Shaping a nanobody against a DUF4326 domain protein

A proline sat in a loop of our target, its flat, nonpolar ring wedged in sequence between an arginine and a tyrosine. The target was a DUF4326 domain-containing protein from Rhodobacterales, and the binder facing that loop was a nanobody. Every structure and binding effect here was a computer model's judgment, and nothing was measured.

The target sequence: MSPKRIQMTRQKPWRHEHPDAVIVARPSKWGNPFKIGAARCSRRGGTYLEERVKDAETAVRFFRDMLSYQKRPYPSQEEIAAELRGRDLACWCPLDQPCHADVLLELANRDA

The starting nanobody: EVQLVESGGGLVQAGGSLRLSCVASGITSDLYFMAWYRQPPGNERDWVATIFGGGTDYADSVKGRFTVSRDNAKNTLYLQMNSLEPEDTATYYCWDFPRNIWGQGTLVTVSS

Predicted structure:
């Protein structure tokens, strides 16, 4: 009964089995802004750091960190809940790999 | 070294229009997930608009009046501001938020 992550593929018409799933892959507004291979800059304690998004786990960690900020350039917690609660989420990521869709599932379906 | 430089701000009368530019230099962004923020005098920085590969999204206060666009050939993000009101007075910033890089801002003053 719990909503789940759906892996999209071009080889099978996944939409027929999941017609109400929400696409959360780029270029959707629900995409993960942190692309593997890109660099991200930060400053902590006056120290400049550059960190690359080396893998899917890192991309998801950065995504989760971004969502902890109230004023962020990503849909609000209220919008996540209103649009994604109870919905399966579709992304290209293999189901055995970390995906930001798992974070969205968690946030959309938690009790407020 | 990555830099964002905003320009196009100035003094404009209510009802007027301005177009802000944000030029990215150093490392070419794909301009996929970038945002405009504004900071009114004495207030916190507020989200204005986001551009992502599949579209744009706007704060309710600016919908219908502001339009984000981009020119990948010039590595430039634009904010077209129409029907300006005194409440739009602020310093406007662009943000490459996957890289966590901000511009220095451009001041817009809207007089009655």
């Amino acid at each position: 009964m719990s909503p789940k992550r759906i892996q999209m593929t071009r080889q099978k018409p996944w939409r027929h089995e999941h017609p109400d799933a929400v696409i959360v892959a780029r270029p959707s507004k629900w995409g993960n802004p942190f692309k593997i291979g890109a660099a991200r800059c930060s400053r902590r304690g006056g120290t400049y750091l550059e960190e690359r998004v080396k893998d899917a786990e890192t991309a998801v960690r950065f995504f989760r960190d971004m969502l902890s900020y109230q004023k962020r350039p990503y849909p609000s917690q209220e919008e996540i809940a209103a649009e994604l609660r109870g919905r399966d989420l579709a992304c290209w990521c293999p189901l055995d790999q970390p995906c930001h869709a798992d974070v969205l599932l968690e946030l959309a379906n938690r009790d407020a | 070294e990555v830099q964002l430089v905003e320009s196009g701000g100035g003094l404009v009368q209510a009802g007027g229009s301005l177009r802000l530019s944000c030029v990215a230099s150093g490392i070419t962004s794909d301009l996929y997930f970038m945002a405009w923020y504004r900071q009114p005098p004495g207030n916190e920085r507020d989200w204005v608009a986001t551009i992502f590969g599949g579209g744009t999204d706007y704060a309710d206060s600016v919908k219908g009046r502001f339009t984000v666009s981009r020119d990948n050939a010039k590595n430039t993000l634009y904010l077209q501001m129409n029907s300006l009101e005194p409440e739009d007075t602020a310093t406007y910033y662009c943000w490459d938020f996957p890289r966590n890089i901000w511009g220095q801002g451009t001041l817009v003053t809207v007089s009655s």

Residues were numbered sequentially along each chain, without an antibody scheme. At the start, the binder's CDR1 lay against target R26 and P27, CDR2 met K29, and the framework reached K71. CDR3 ran along target R40 and C41 and touched our proline, P73. Each candidate was made from the current lead, the best design up to that point.

The first candidate carried T50H/G53T/F97K/R99S. Binder T50 had grazed target P73, and G53 had grazed P27. Binder F97 had rested against target P33, F34, M66 and P73, its backbone bonded to R40, while R99 had shared a backbone hydrogen bond with C41. The modelled interface deteriorated sharply, and no reliable pose emerged. A lysine among nonpolar residues was a plausible culprit, although the mutations could not be separated.

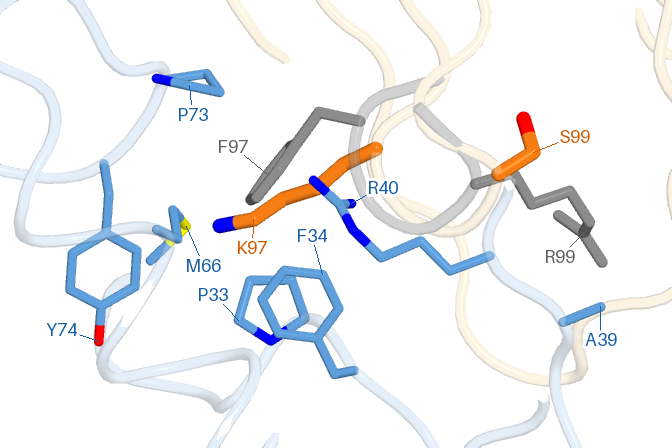
F97K/R99S overlaid on the earlier pose near target P33, F34, M66 and P73, with old side chains gray, new ones orange and target residues blue. Here and below, any dashes link polar atoms that lie close in one sampled model; the text follows the consensus of the predictions, so the two can differ.

Next, Y32F removed a hydroxyl. The binder's tyrosine had leaned on target R26 and P27 and hydrogen-bonded to the backbone of S28. The mutation was predicted to diminish binding. The nanobody's placement became uncertain, perhaps because the starting design relied on that hydrogen bond.

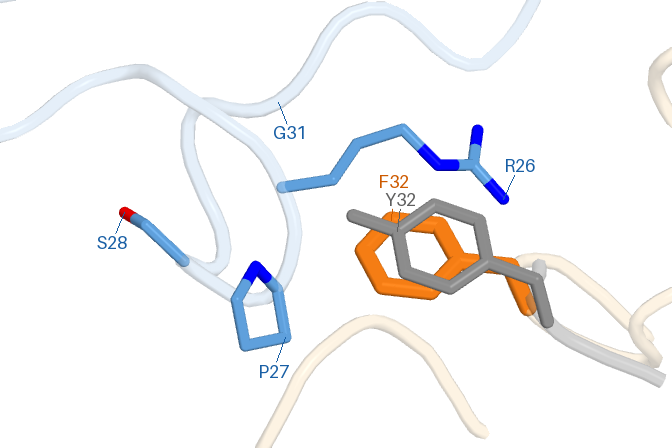
Y32F beside target R26, P27, S28 and G31.

Y32G/F33G/G53H/G54Q changed that tyrosine again, along with binder F33, which had touched target P33 and Y74, and two glycines that had brushed target P27. Predicted binding fell steeply, leaving no dependable pose. Stripping the aromatic rings probably cost packing surface, though the larger CDR2 residues might also have interfered.

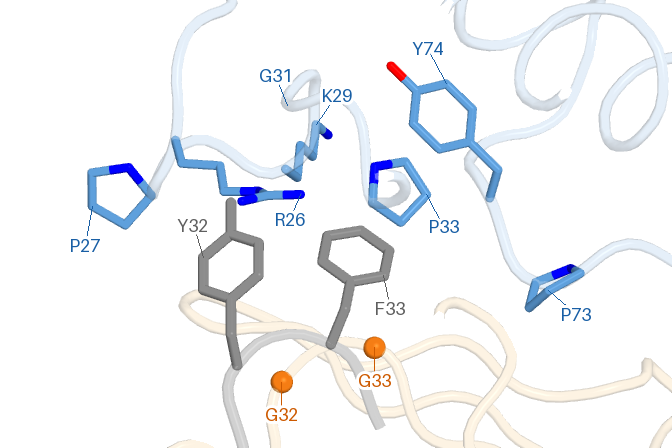
Y32G/F33G with target R26, P27, P33 and Y74.

G55D put an acid on a CDR2 glycine that had made no lasting contact with the target. The modelled interface deteriorated badly. No pose could be trusted, and the contacts offered no explanation.

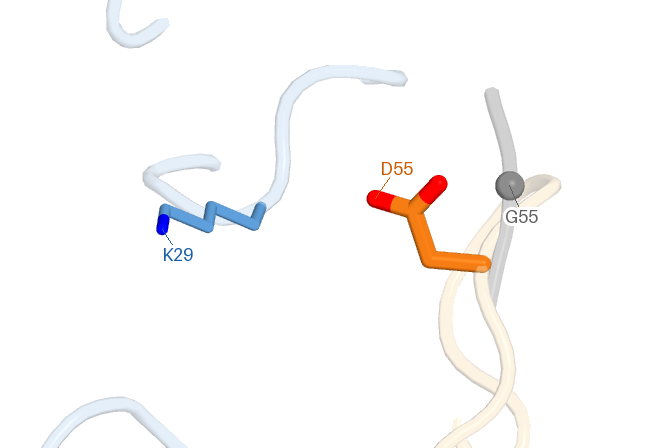
G55D near target K29.

What about the same substitution one residue earlier? G54D replaced a binder glycine that had only skimmed target P27. It was predicted to boost binding, and this candidate became the current lead. D54 formed a backbone-to-backbone hydrogen bond with target P27, nestled against S28 and bonded to the backbone of K29. Binder F52 also gained target P73 and Y74, and P98 gained F34. The new hydrogen bonds probably helped seat CDR2.

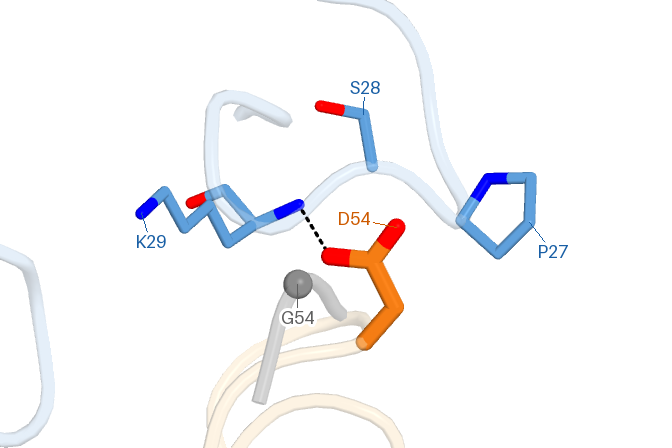
G54D with target P27, S28 and K29, the old binder overlaid on the new pose.

F52D exchanged a ring for an acid where the binder now touched target K29, P73, Y74 and P75. Predicted binding diminished greatly, and the complex had no settled arrangement. Despite the nearby lysine, this patch of rings seemed to need a nonpolar partner.

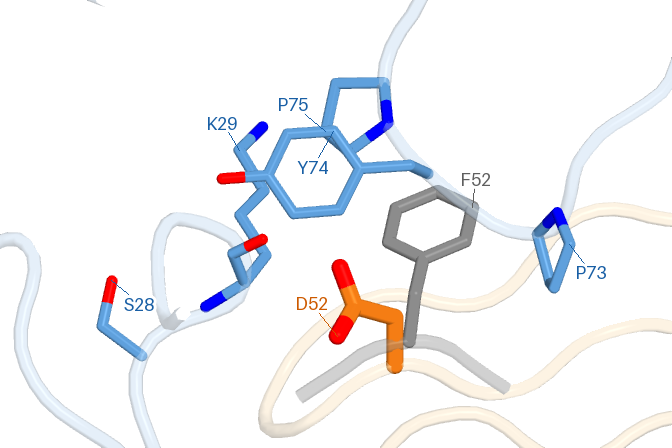
F52D overlaid on the earlier pose, with target K29, P73, Y74 and P75.

In CDR3, F97I replaced the phenylalanine lying against target P33, F34, M66 and P73. The modelled interface improved, and the mutation joined G54D in the current lead. Isoleucine kept only the P73 contact and the backbone bond to R40, but framework E44 gained a salt bridge with target K71, and W47 met target R72. A smaller hydrophobic residue may have let the framework settle closer.

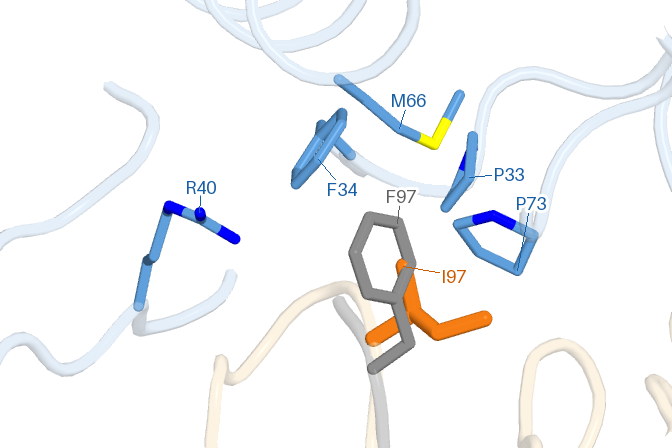
F97I among target P33, F34, R40, M66 and P73.

Next door, P98F altered a binder proline that had sat against target P33 and F34, its backbone hydrogen-bonded to R40. The mutation was predicted to diminish binding severely. No credible pose remained, suggesting that the ring was too bulky or that CDR3 needed proline's rigidity.

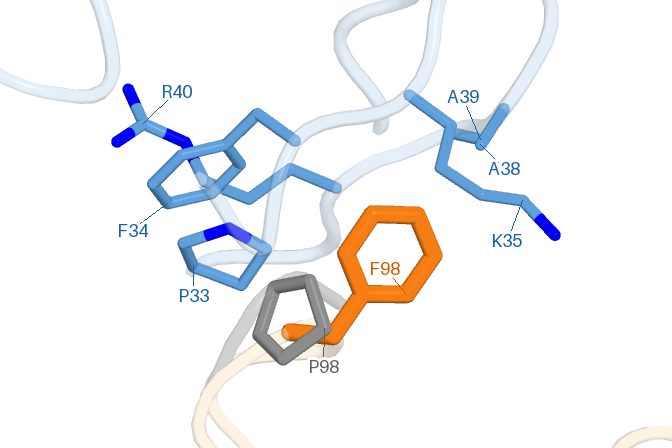
P98F with target P33, F34, A38 and R40.

P98R offered the same target residues a long, positive side chain in place of the proline. The modelled interface deteriorated heavily here too, with no clear placement. Beyond the loss of proline, repulsion from the target's nearby arginines might have contributed.

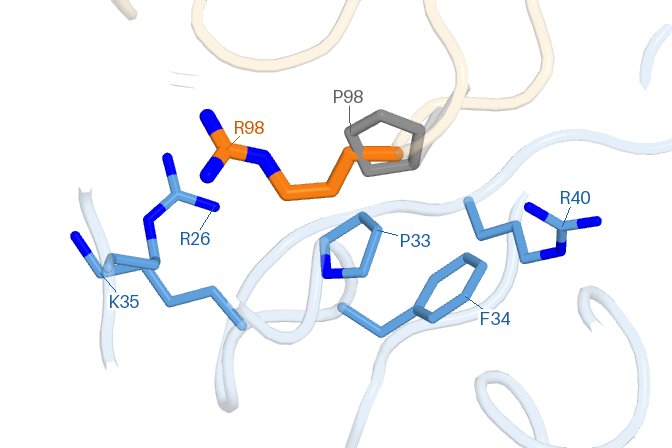
P98R overlaid on the earlier pose, near target R26, P33, F34 and R40.

Back in CDR1, Y32I replaced the tyrosine resting on target R26 and P27. Predicted binding dropped a long way. Isoleucine reached P27 alone, and although binder N100 gained target C41, the links from binder E44 to K71 and from W47 and D57 to R72 disappeared. Spanning R26 and P27 apparently took an aromatic ring.

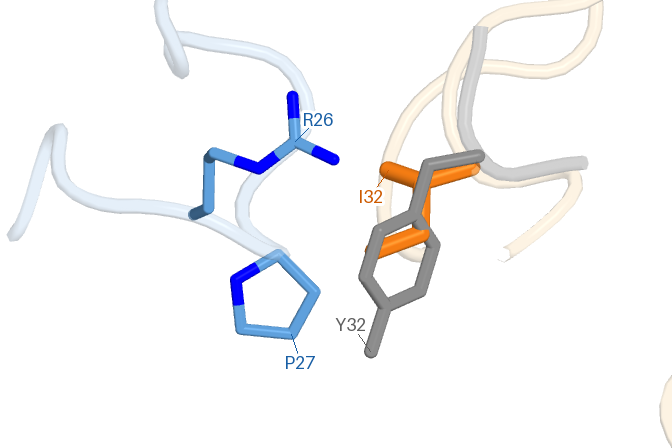
Y32I beside target R26 and P27.

G53L/R99Q changed a binder glycine at the edge of target P27 and the arginine whose backbone paired with target C41. The pair was predicted to diminish binding greatly, and the pose was unresolved. Since glutamine could in principle keep a backbone bond, crowding at position 53 was a reasonable but untested suspect.

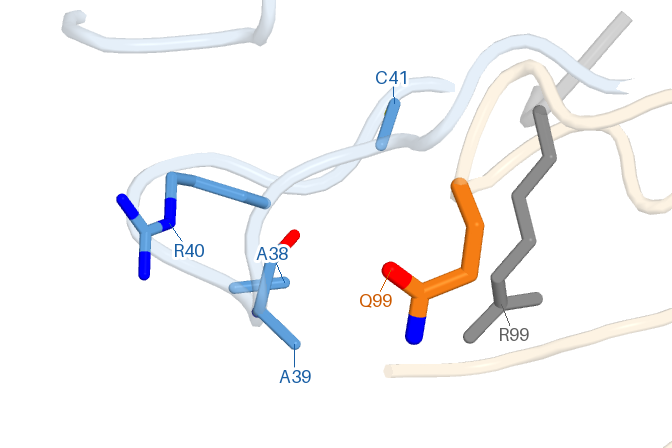
R99Q with target A38, A39, R40 and C41.

I97F/P98F placed adjacent phenylalanines where the binder's isoleucine had touched target P73 and its proline P33 and F34, both with backbone bonds to R40. The modelled interface deteriorated drastically, without a convincing pose. That agreed with the separate comparisons, in which each position had fared worse with phenylalanine.

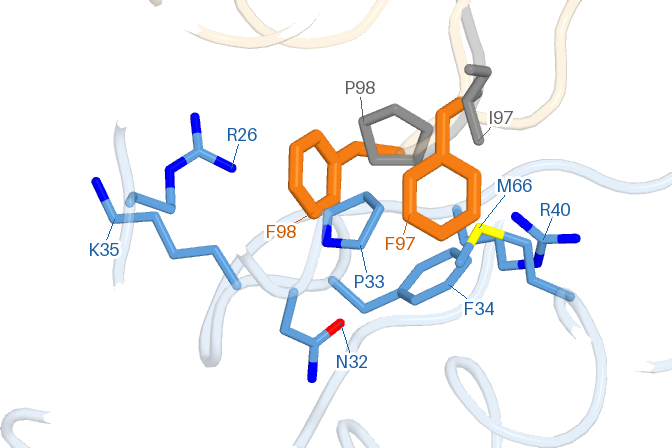
I97F/P98F overlaid on the earlier pose, with target P33, F34, R40 and M66.

D57W removed a binder aspartate that formed a salt bridge with target R72 but also lay near the like charge of E79. Predicted binding diminished sharply. Tryptophan found target K29 and P75, while binder F33 gained M66 and F52 traded P75 for G31 and P33. However, the salt bridge was gone, as were the contacts of framework E44 with K71 and W47 with R72. The added packing apparently could not replace that hold on the target's basic residues.

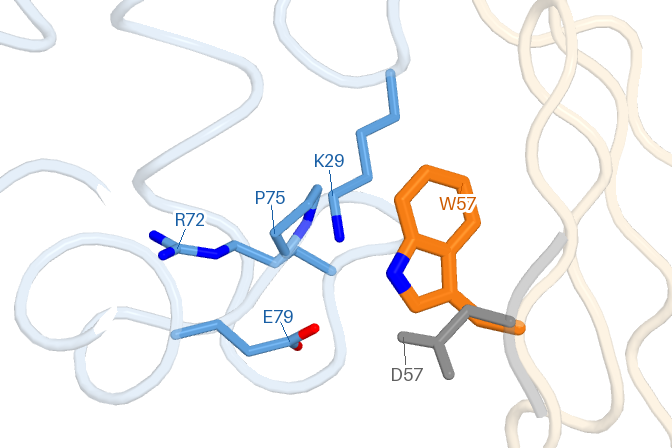
D57W among target K29, R72, P75 and E79.

P98E put an acid in place of the binder proline on target P33 and F34. The modelled interface deteriorated, though less than with phenylalanine or arginine. Glutamate touched target P33 and A38 and formed a salt bridge with R26, which may have been partial compensation. It lacked proline's contacts with F34 and R40, and binder E44 and W47 again lost their partners.

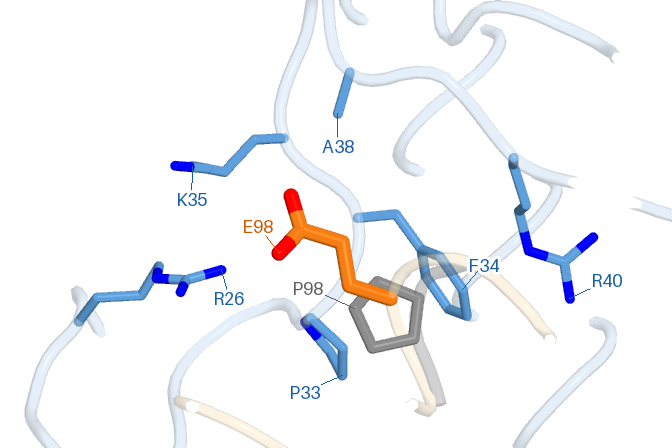
P98E with target R26, P33, F34, A38 and R40.

P98D replaced the same proline with an acid one carbon shorter. This was predicted to diminish binding greatly, and no reliable pose was found. Aspartate perhaps gave up proline's shape without having glutamate's reach toward target R26.

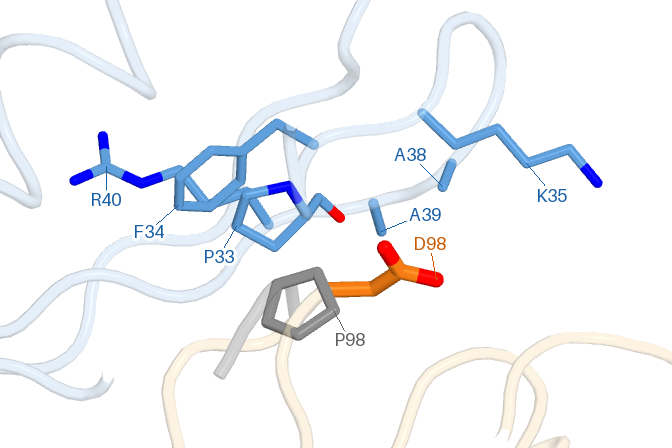
P98D near target P33, F34, A38 and R40.

T50M/G53R enlarged two CDR2 residues. In the current lead, T50 touched target P73 and hydrogen-bonded to its backbone, while G53 still grazed P27. The modelled interface deteriorated severely, leaving the placement in doubt. Methionine lacked threonine's hydroxyl, and arginine may not have fitted, so either could have been responsible.

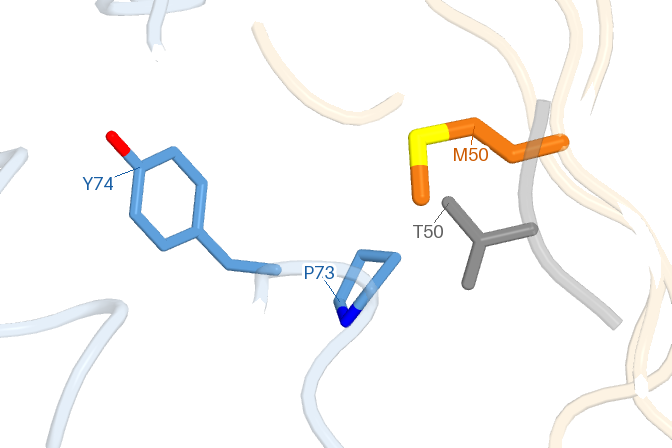
T50M beside target P73 and Y74.

Then came Y32F/F52I/D54T/G55D. Binder Y32 had contacted target R26 and P27, F52 had contacted K29 and P75, D54 had paired with the backbone of P27, and G55 had lacked a steady partner. The combination was predicted to boost binding and became the current lead. F32 extended its contacts to target G31 and P33, and I52 lay against K29 and Y74. T54 kept the backbone bond while pressing on P27, and D55 formed a salt bridge with K29. Binder F33 also gained target M66 and P73. Y32F and G55D had each lowered predicted binding in the starting design, so their effects seemed to depend on the surrounding residues. No single mutation could take the credit.

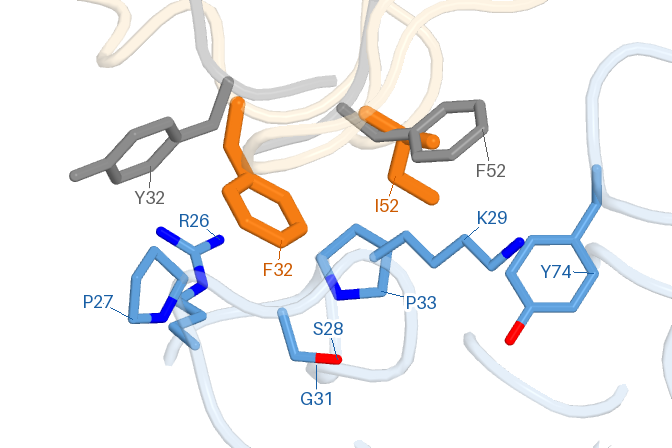
Y32F/F52I with target R26, P27, K29, G31, P33 and Y74.

F33M/D55Y replaced the binder ring touching target P33, M66, P73 and Y74, together with the aspartate paired with K29. The modelled interface improved, and both mutations were kept. Methionine retained the same partners, while tyrosine gave up the salt bridge and lay across target K29 and P75. A more flexible fit at 33 or broader packing at 55 could have explained the gain.

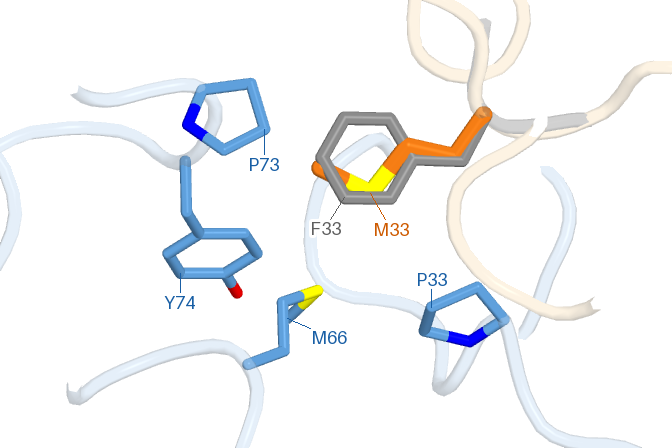
F33M among target P33, M66, P73 and Y74.

That candidate was the best overall. It carried Y32F/F33M/F52I/G54T/G55Y/F97I relative to the start, and its interface, modelled with confidence, was greatly improved.

The final nanobody: EVQLVESGGGLVQAGGSLRLSCVASGITSDLFMMAWYRQPPGNERDWVATIIGTYTDYADSVKGRFTVSRDNAKNTLYLQMNSLEPEDTATYYCWDIPRNIWGQGTLVTVSS

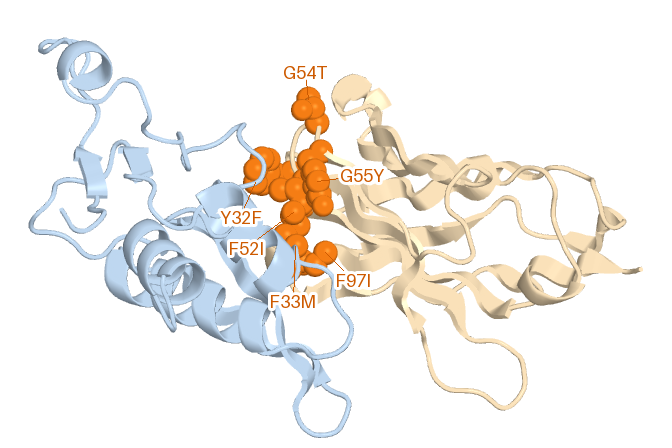
The whole final complex, with the target pale blue, the binder pale orange and side chains that differ from the start as orange spheres.

So what did this target want? The predictions favored nonpolar cover for target P73 and nearby P33, M66 and Y74, supplied by binder M33, I52, W95 and a compact I97. They favored an aromatic ring at binder 32 against R26 and P27, and a small polar residue at 54 with its backbone bonded to P27. Tyrosine at 55 suited K29 and P75, at least alongside M33. In CDR3, proline at 98 beat every replacement tried, next to the backbone bonds to target R40 and C41. Around this core, the best model kept binder T50 bonded to P73 and acids facing the target's basic residues: D30 at R26, E44 and D46 at K71, and D57 at R72.

The predictions disfavored an acid at binder 52, a nonaromatic residue at 32, and trading the salt bridge at 57 for bulk. Lysine at 97 and larger residues at 50 or 53 also looked risky, although those were only tried together with other mutations.